# Shaping a nanobody against an Asaia TonB-dependent receptor protein

The target is a TonB-dependent receptor domain-containing protein from Asaia, possibly just one domain of it. The site lies mostly on β-strands and mixes charged, aromatic and small residues.

Target sequence: MWGADLKMSHDFGFATIKSISAFETEHVGEYTDQDGTLWATGDNYRNIVANSFSQELRLESRKKKPLEWVVGAYYDRVRMTQQSFFDFTDYVPTRGYLQETSFGQYEQTFSQFAHLSYKLPYRVTLIGGLTHEADDRQLLNLRTVQFGRRNLQFQSTGSNMNQFASTLGVQFQATQDLMTYFKISRSMKPGA

Starting nanobody: QVQLVESGGGLAQAGGSLRLSCAASGRTIDSLVMAWFRQPPGKEREFVAAGSFLVELYYYADSVKGRFTISRDNAKNTVYLQMNSLKPEDTAVYYCAAGEPGRDLGEENFDYWGQGTQVTVSS

Computed backbone of the complex, before any changes:
């Protein structure tokens, strides 16, 4: 596994923009030996390659002001390719049997968020938050090869999900030793 | 300016439980991403868990999923890490950290750190 990231920021005075880009790649090999029979059974091995990319952009207010806020957006994409091999070559009276199955998986996430804190007179602070997350997952390009001959089958299936969450809160610092806090929150998953 | 003070560390047996606390001052924890990191003996500090409590988003390292739970008490402005089914490899100094909301949970995105609390899990 390896990856790289790039982080940049710039202060405009009234706010700071931050950009975070990241890439990762991972290669995983797995091998399963199915022993325990008079006739040797198939071995299974998998080769998995996963690549991911993410991008976050944030805009942050100045600190130490009555109004502090941050808004941001986030995107990531994960693409996985898997090949599975089933090796049944140890069967006596047969020539054996080799099967290769391959597919791709694609997952994409997009989200936005906003947080706000506003200090008011009389030791009151207003606090608000919003987030949306959309996730889309696809399984693509299934292929099967048997006995060294190509059997091409294409299958595609997918799902998506959305989630919204919001919160509004009020903090009151009644004394140095007593703080009260009330909030209302709503979370919603309209697509499933 | 945010100050973080951890507590609740100590010695536990394998399979046992501990609850860590992180008291925050200066800003409500709802305006921050709050996180726990740990540094095992002789290893680099690693991410454990994080929460964006205002919008109820939670993140866990794969090694602790299902065993550790991050939570909070807004009235005390305190974040907790409930650690169950402890293993000897959970032995580390645990740090509370806070940063601006976002989804990058790398150490460099957390501006405020506590002093750490030692957790030791014996076999």
């Amino acid at each position: 596994m390896w990856g790289a990231d790039l982080k940049m920021s710039h202060d405009f005075g009234f706010a700071t923009i931050k950009s975070i880009s990241a890439f990762e790649t991972e290669h995983v090999g797995e091998y399963t030996d199915q022993d325990g029979t008079l006739w040797a059974t198939g071995d299974n091995y998998r080769n998995i390659v996963a690549n991911s990319f993410s991008q976050e952009l944030r805009l942050e207010s100045r600190k130490k002001k009555p109004l502090e806020w941050v808004v941001g957006a986030y995107y990531d994409r994960v693409r996985m390719t898997q090949q599975s091999f089933f090796d049944f070559t140890d069967y006596v009276p047969t020539r054996g049997y080799l099967q290769e199955t391959s597919f791709g998986q694609y997952e994409q996430t997009f989200s936005q968020f906003a947080h706000l804190s506003y200090k008011l007179p009389y030791r009151v602070t207003l606090i608000g938050g919003l987030t949306h997350e959309a996730d889309d997952r696809q399984l693509l390009n299934l292929r099967t090869v048997q006995f060294g001959r190509r059997n091409l089958q294409f299958q595609s299936t997918g799902s998506n999900m959305n989630q919204f969450a919001s919160t509004l809160g009020v903090q009151f610092q009644a004394t140095q030793d007593l703080m009260t806090y009330f909030k209302i929150s709503r979370s919603m998953k309209p697509g499933a | 300016q945010v100050q973080l003070v951890e507590s609740g560390g100590g010695l536990a047996q394998a399979g046992g439980s501990l609850r860590l606390s992180c008291a925050a001052s200066g800003r409500t924890i709802d305006s921050l991403v709050m996180a726990w990191f740990r540094q095992p003996p002789g290893k680099e500090r690693e991410f454990v868990a994080a929460g964006s409590f205002l919008v109820e988003l939670y993140y866990y390292a794969d090694s602790v999923k299902g065993r550790f739970t991050i939570s909070r008490d807004n009235a005390k402005n305190t974040v907790y890490l409930q650690m169950n089914s402890l293993k000897p490899e959970d032995t580390a100094v645990y740090y509370c950290a806070a940063g601006e909301p976002g989804r990058d949970l790398g150490e460099e995105n957390f501006d405020y750190w506590g002093q750490g609390t030692q957790v030791t899990v014996s076999s």

All structures and outcomes here are computed predictions that no experiment has checked. Numbering runs sequentially along each chain, and residues belong to the nanobody unless introduced as the target's. Each design is compared with the parent sequence, the best one so far.

## R27Y, D30N and D104E

Arg27 grazes target Glu68, while Asp30 and Asp104 form salt bridges with target Lys183 and Lys7, respectively. What do R27Y, D30N and D104E do?

They are predicted to weaken binding greatly, and no reliable pose emerges. Neutralizing one acid and lengthening the other may disturb both bridges.

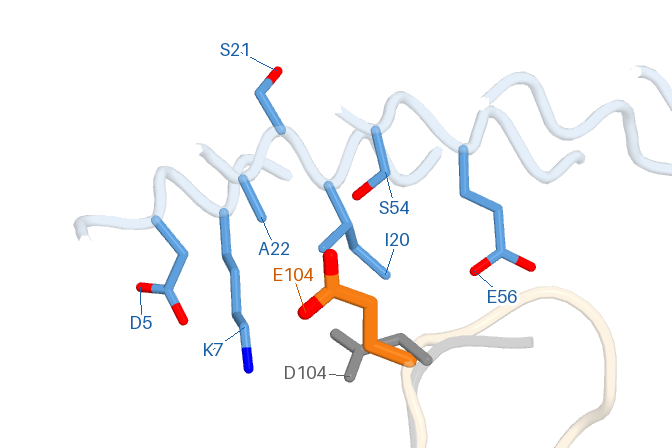
D104E with target Lys7, Ile20 and Glu56; the old side chain is gray, the new one orange and the target's residues blue. Dashes in these pictures mark polar contacts in a single prediction; a bond that most other predictions lack is treated as absent in the text.

## V55I, R103K and D104N

Val55 rests on target Gly129 and Thr131, while Arg103 and Asp104 pair with target Glu133 and Lys7. How do V55I, R103K and D104N fare?

Predicted affinity is far lower, and the pose is uncertain. Lysine's shorter reach or asparagine's missing charge may loosen CDR3.

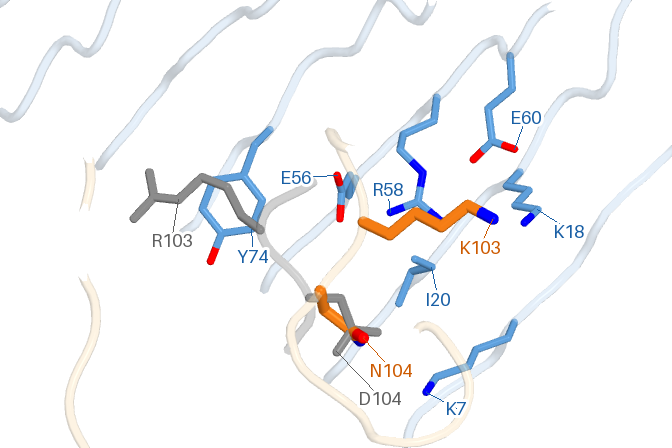
D104N and R103K with target Lys7, Glu56 and Tyr74.

## V55F, G102S and N109S

Val55 lies against target Gly129 and Thr131, while Gly102 and Asn109 only brush target Arg58 and nearby residues. What follows from V55F, G102S and N109S?

Predicted affinity increases, and this becomes the parent sequence. Phe55 additionally reaches target Leu130, Ser102 hydrogen-bonds to target Glu56 and Arg58, and Ser109 stays marginal. The ring plausibly fills space above target Gly129, which has no side chain, though no substitution can take sole credit.

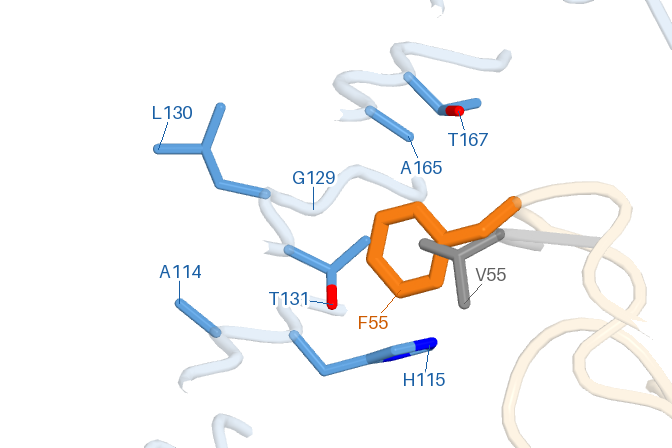
V55F with target Gly129, Leu130 and Thr131.

## F53Y and S102H

Phe53 has a backbone hydrogen bond with target Lys183, and Ser102 bonds to target Glu56 and Arg58. What happens with F53Y and S102H?

The design is predicted to bind more tightly, and both substitutions carry forward. In a shifted pose, Tyr53 hydrogen-bonds to target His115 and covers target Gly129, while His102 leans on target Arg58. The added packing may outweigh serine's lost bonds.

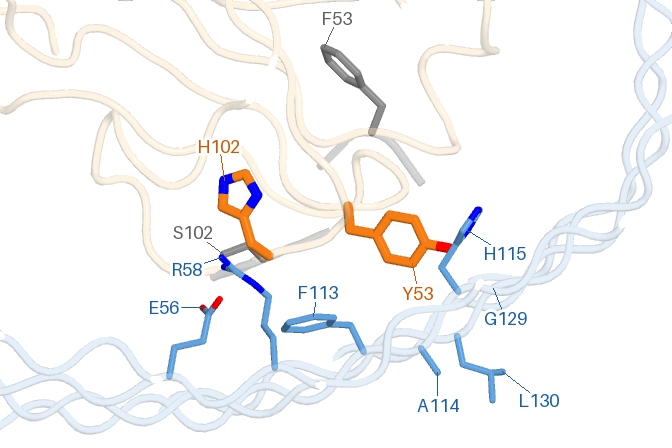
F53Y and S102H with target Arg58, His115 and Gly129.

## T28V, E100D and D104T

Thr28 skims the surface near target Ile127, Glu100 pairs with target Lys63, and Asp104 contacts target Ile20, Glu56 and Tyr74. Where do T28V, E100D and D104T lead?

The design is expected to be a much weaker binder and cannot be placed reliably. The shorter Asp100 may miss its partner, and branched Thr104 may fit poorly.

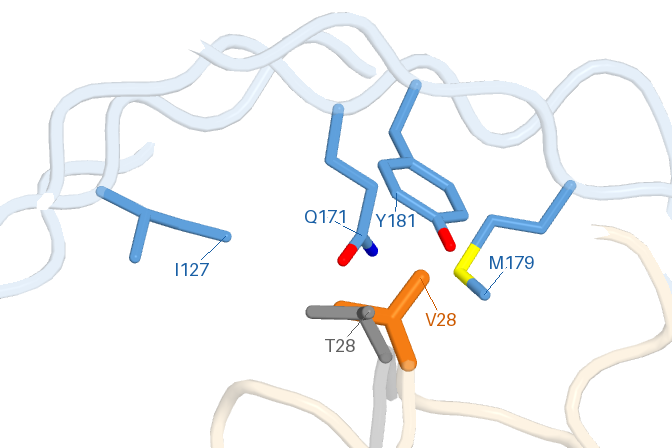
T28V with target Ile127, Gln171, Met179 and Tyr181.

## R27G, Y59W and P101S

Arg27 is peripheral, Tyr59 hydrogen-bonds to target Glu133, and Pro101 sits against target Phe113 and His115. What comes of R27G, Y59W and P101S?

Predicted affinity decreases sharply. The pose shifts, Ser101 bonds to target Glu56, and Gly27 and Trp59 find no lasting partner. Losing proline's rigidity and ring packing is a plausible cause.

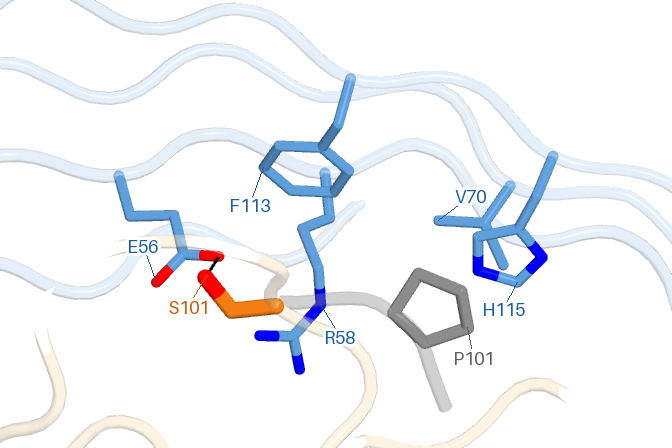
P101S with target Glu56, Phe113 and His115.

## Y53H and S109R

Tyr53 engages target His115 and Gly129, while Ser109 lightly meets target Ile20 and Arg58. How does the nanobody respond to Y53H and S109R?

It is predicted to bind far more weakly, without a dependable pose. Histidine may not reproduce tyrosine's contacts, and target Arg58 could repel Arg109.

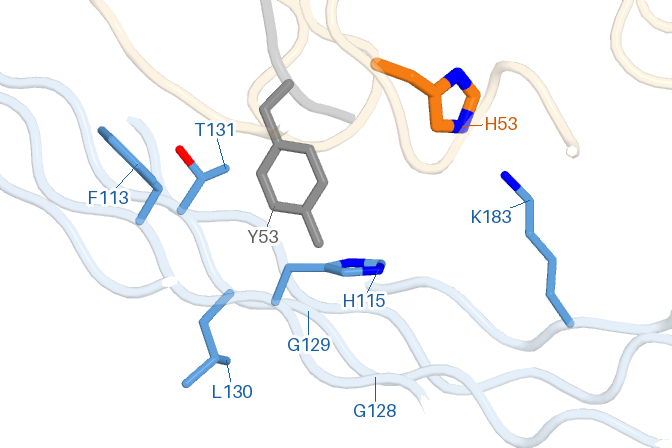
Y53H with target His115, Gly129 and Lys183.

## R27S, L57V and Y59F

Arg27 makes little contact, Leu57 lies on target Glu133, Met161 and Gln163, and Tyr59 bonds to that same glutamate. What is the effect of R27S, L57V and Y59F?

Predicted affinity is much lower, and the pose is unresolved. Valine may be too short to preserve leucine's packing, although its effect is not isolated.

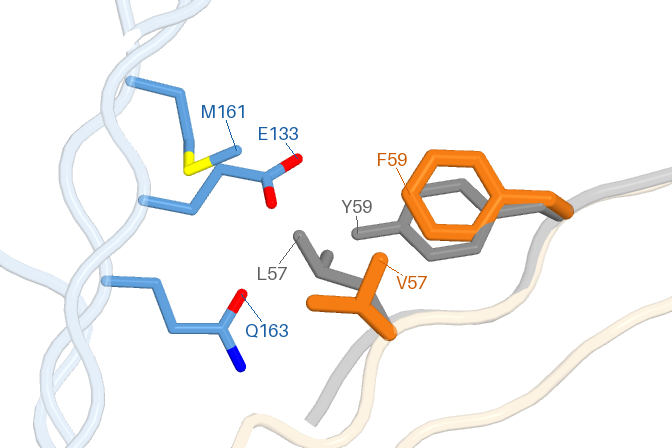
L57V and Y59F with target Glu133, Met161 and Gln163.

## T28Y and R103M

Thr28 sits loosely by target Ile127, whereas Arg103 engages target Glu56, Tyr74 and Glu133. What do T28Y and R103M bring?

They are predicted to weaken binding substantially. The nanobody docks differently, with Tyr28 on target Lys18, Ile20, Glu56 and Arg58, and Met103 on target Ser185 and Ser187. Losing arginine's salt bridge may free it to reorient.

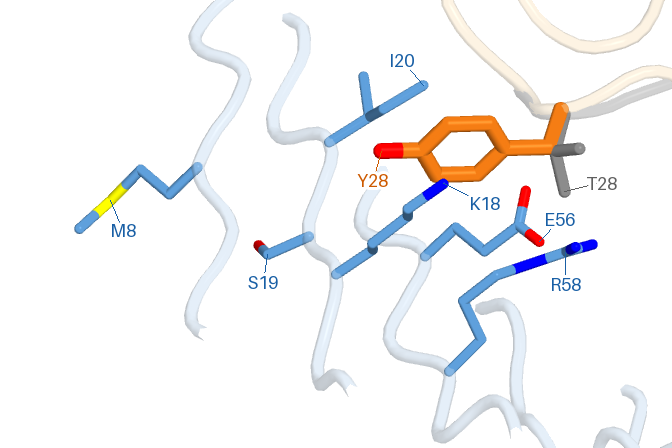
T28Y with target Lys18, Ile20, Glu56 and Arg58.

## R27L and D30Q

Arg27 grazes target His115, Gln171 and Met179, and Asp30 pairs with target Lys183. How do R27L and D30Q compare with the parent sequence?

Predicted affinity decreases greatly, leaving no trustworthy pose. Glutamine's inability to form the salt bridge may matter, as may a hydrophobic Leu27 at the edge.

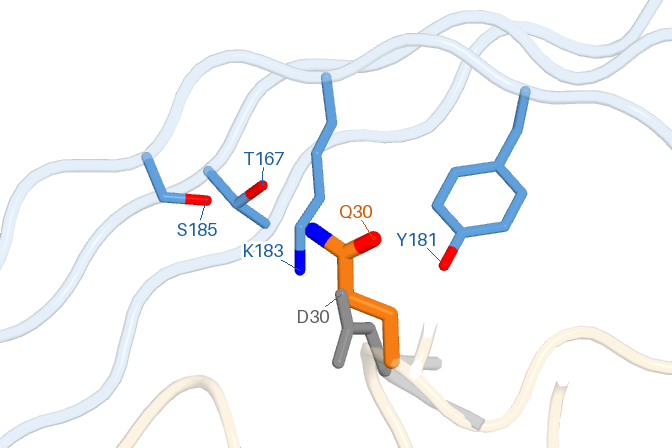
D30Q with target Tyr181 and Lys183.

## T28S, Y53D and L57Y

Thr28 hardly meets the target, Tyr53 covers target His115 and Gly129, and Leu57 contacts target Glu133, Met161 and Gln163. What results from T28S, Y53D and L57Y?

A far weaker binder is expected, with its placement uncertain. Asp53 removes an aromatic ring, and Tyr57 may crowd its neighbors.

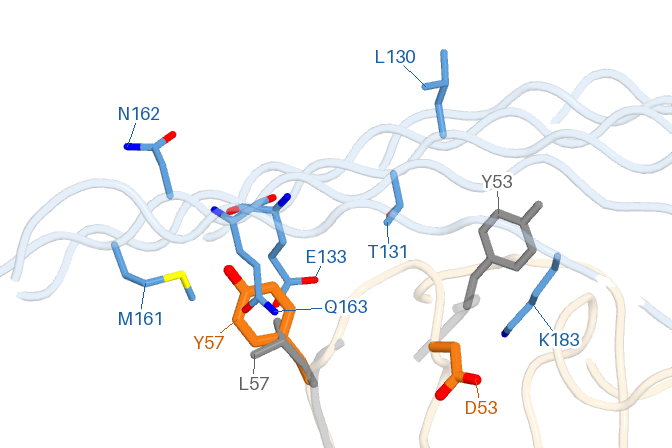
Y53D and L57Y with target Thr131, Glu133 and Gln163.

## H102G and S109N

His102 rests on target Arg58, which Ser109 only brushes. What if H102G and S109N restore the starting residues?

Predicted affinity is far lower, and no clear pose appears. At least one of these positions therefore matters here, probably 102, where glycine removes packing and adds flexibility.

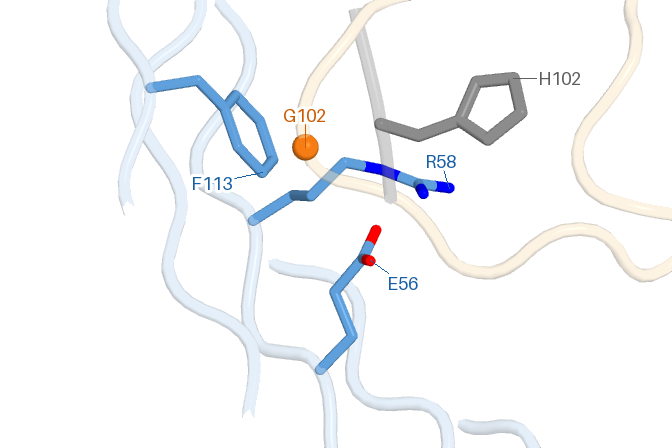
H102G with target Glu56, Arg58 and Phe113.

## Y53I, L54H and R103H

Tyr53 bonds to target His115, Leu54 lies across target Thr131 and Ala165 to Thr167, and Arg103 pairs with target Glu133. How do Y53I, L54H and R103H perform?

The design is predicted to bind much more weakly. As the pose shifts, Ile53 and His54 keep only glancing contacts. His103 retains target Glu56 and Tyr74 but lacks the salt bridge, so both CDR2 and CDR3 probably lose grip.

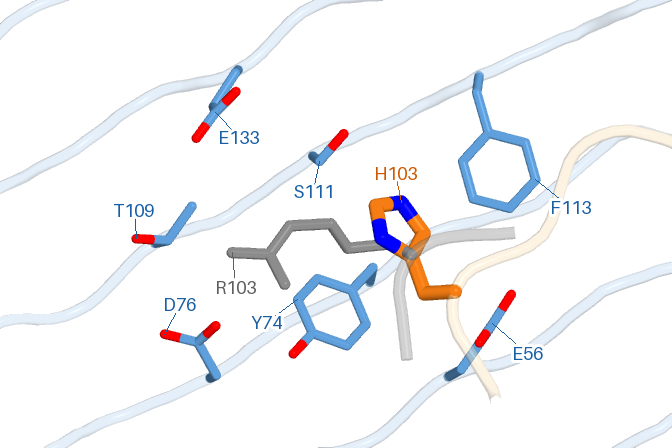
R103H with target Tyr74, Phe113 and Glu133.

## S52D, Y53F and Y59W

Ser52 has no consistent partner, while Tyr53 and Tyr59 hydrogen-bond to target His115 and Glu133, respectively. What changes with S52D, Y53F and Y59W?

Together they are predicted to strengthen binding, giving a new parent sequence. The pose shifts, Asp52 bonds to target His115, Phe53 regains its backbone bond with target Lys183, and Leu54 returns to target His115 and Ile127. Aspartate may take over Tyr53's polar role. Trp59 makes no stable contact, so its part is unexplained.

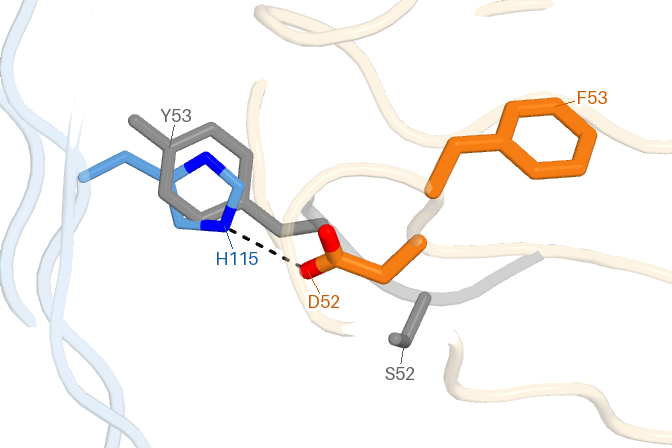
Y53F and S52D with target His115.

## L57Y and R103S

Leu57 touches target Glu133, and Arg103 now engages target Glu56, Tyr74, Ser111, Phe113, Thr131 and Glu133. What do L57Y and R103S yield?

Predicted affinity decreases steeply, with no convincing pose. Serine is probably too small to replace arginine's network, and Tyr57's bulk may contribute.

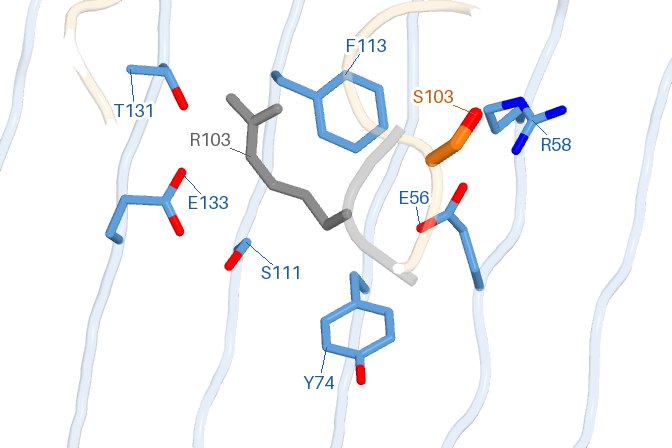
R103S with target Tyr74, Phe113, Thr131 and Glu133.

## S31R, F55V and R103K

Ser31 skims target Ile127, Phe55 covers target His115, Gly129 to Thr131 and Ala165, and Arg103 pairs with target Glu133. How do S31R, F55V and R103K turn out?

The design is expected to be a much weaker binder, and its pose is doubtful. Valine likely covers less surface, while lysine keeps the charge but lacks arginine's flat, hydrogen-bonding end.

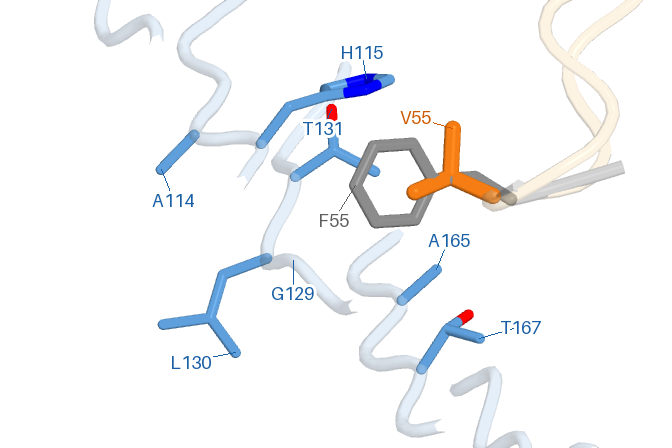
F55V with target His115, Gly129 and Ala165.

## S52D, V55F, Y59W, G102H and N109S together

The best design carries these five substitutions, with Phe53 restored. Its predicted affinity is far higher than the starting nanobody's, and its interface is modelled with confidence.

Final sequence: QVQLVESGGGLAQAGGSLRLSCAASGRTIDSLVMAWFRQPPGKEREFVAAGDFLFELYWYADSVKGRFTISRDNAKNTVYLQMNSLKPEDTAVYYCAAGEPHRDLGEESFDYWGQGTQVTVSS

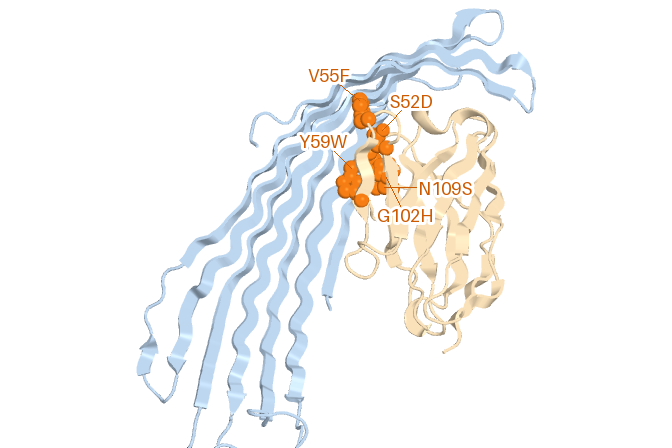
The final complex, with the target pale blue, the nanobody pale orange and side chains that differ from the start as orange spheres.

## What this target wants from a binder

In CDR2, the predictions favor hydrophobic Leu54 and aromatic Phe55 over the patch around target His115, Gly128 and Gly129. Beside them, they favor phenylalanine or tyrosine at 53, leucine at 57, and Asp52 as a hydrogen-bond partner for target His115.

In CDR3, they favor Pro101 against target Val70, Phe113 and His115, a side chain such as histidine at 102 against target Arg58, and Arg103 across target Tyr74 and Glu133. Acids complete the interface: Asp30 pairs with target Lys183, Glu100 pairs with target Lys63, and Asp104 lies against target Glu56 and Tyr74.

The predictions argue against replacing Arg103 or these three acids, even conservatively, and against shrinking the hydrophobic CDR2 residues. Every design replacing Arg27 also has lower predicted affinity, which its sparse contacts do not explain. Because the substitutions always come in groups, each preference for a single position remains an inference.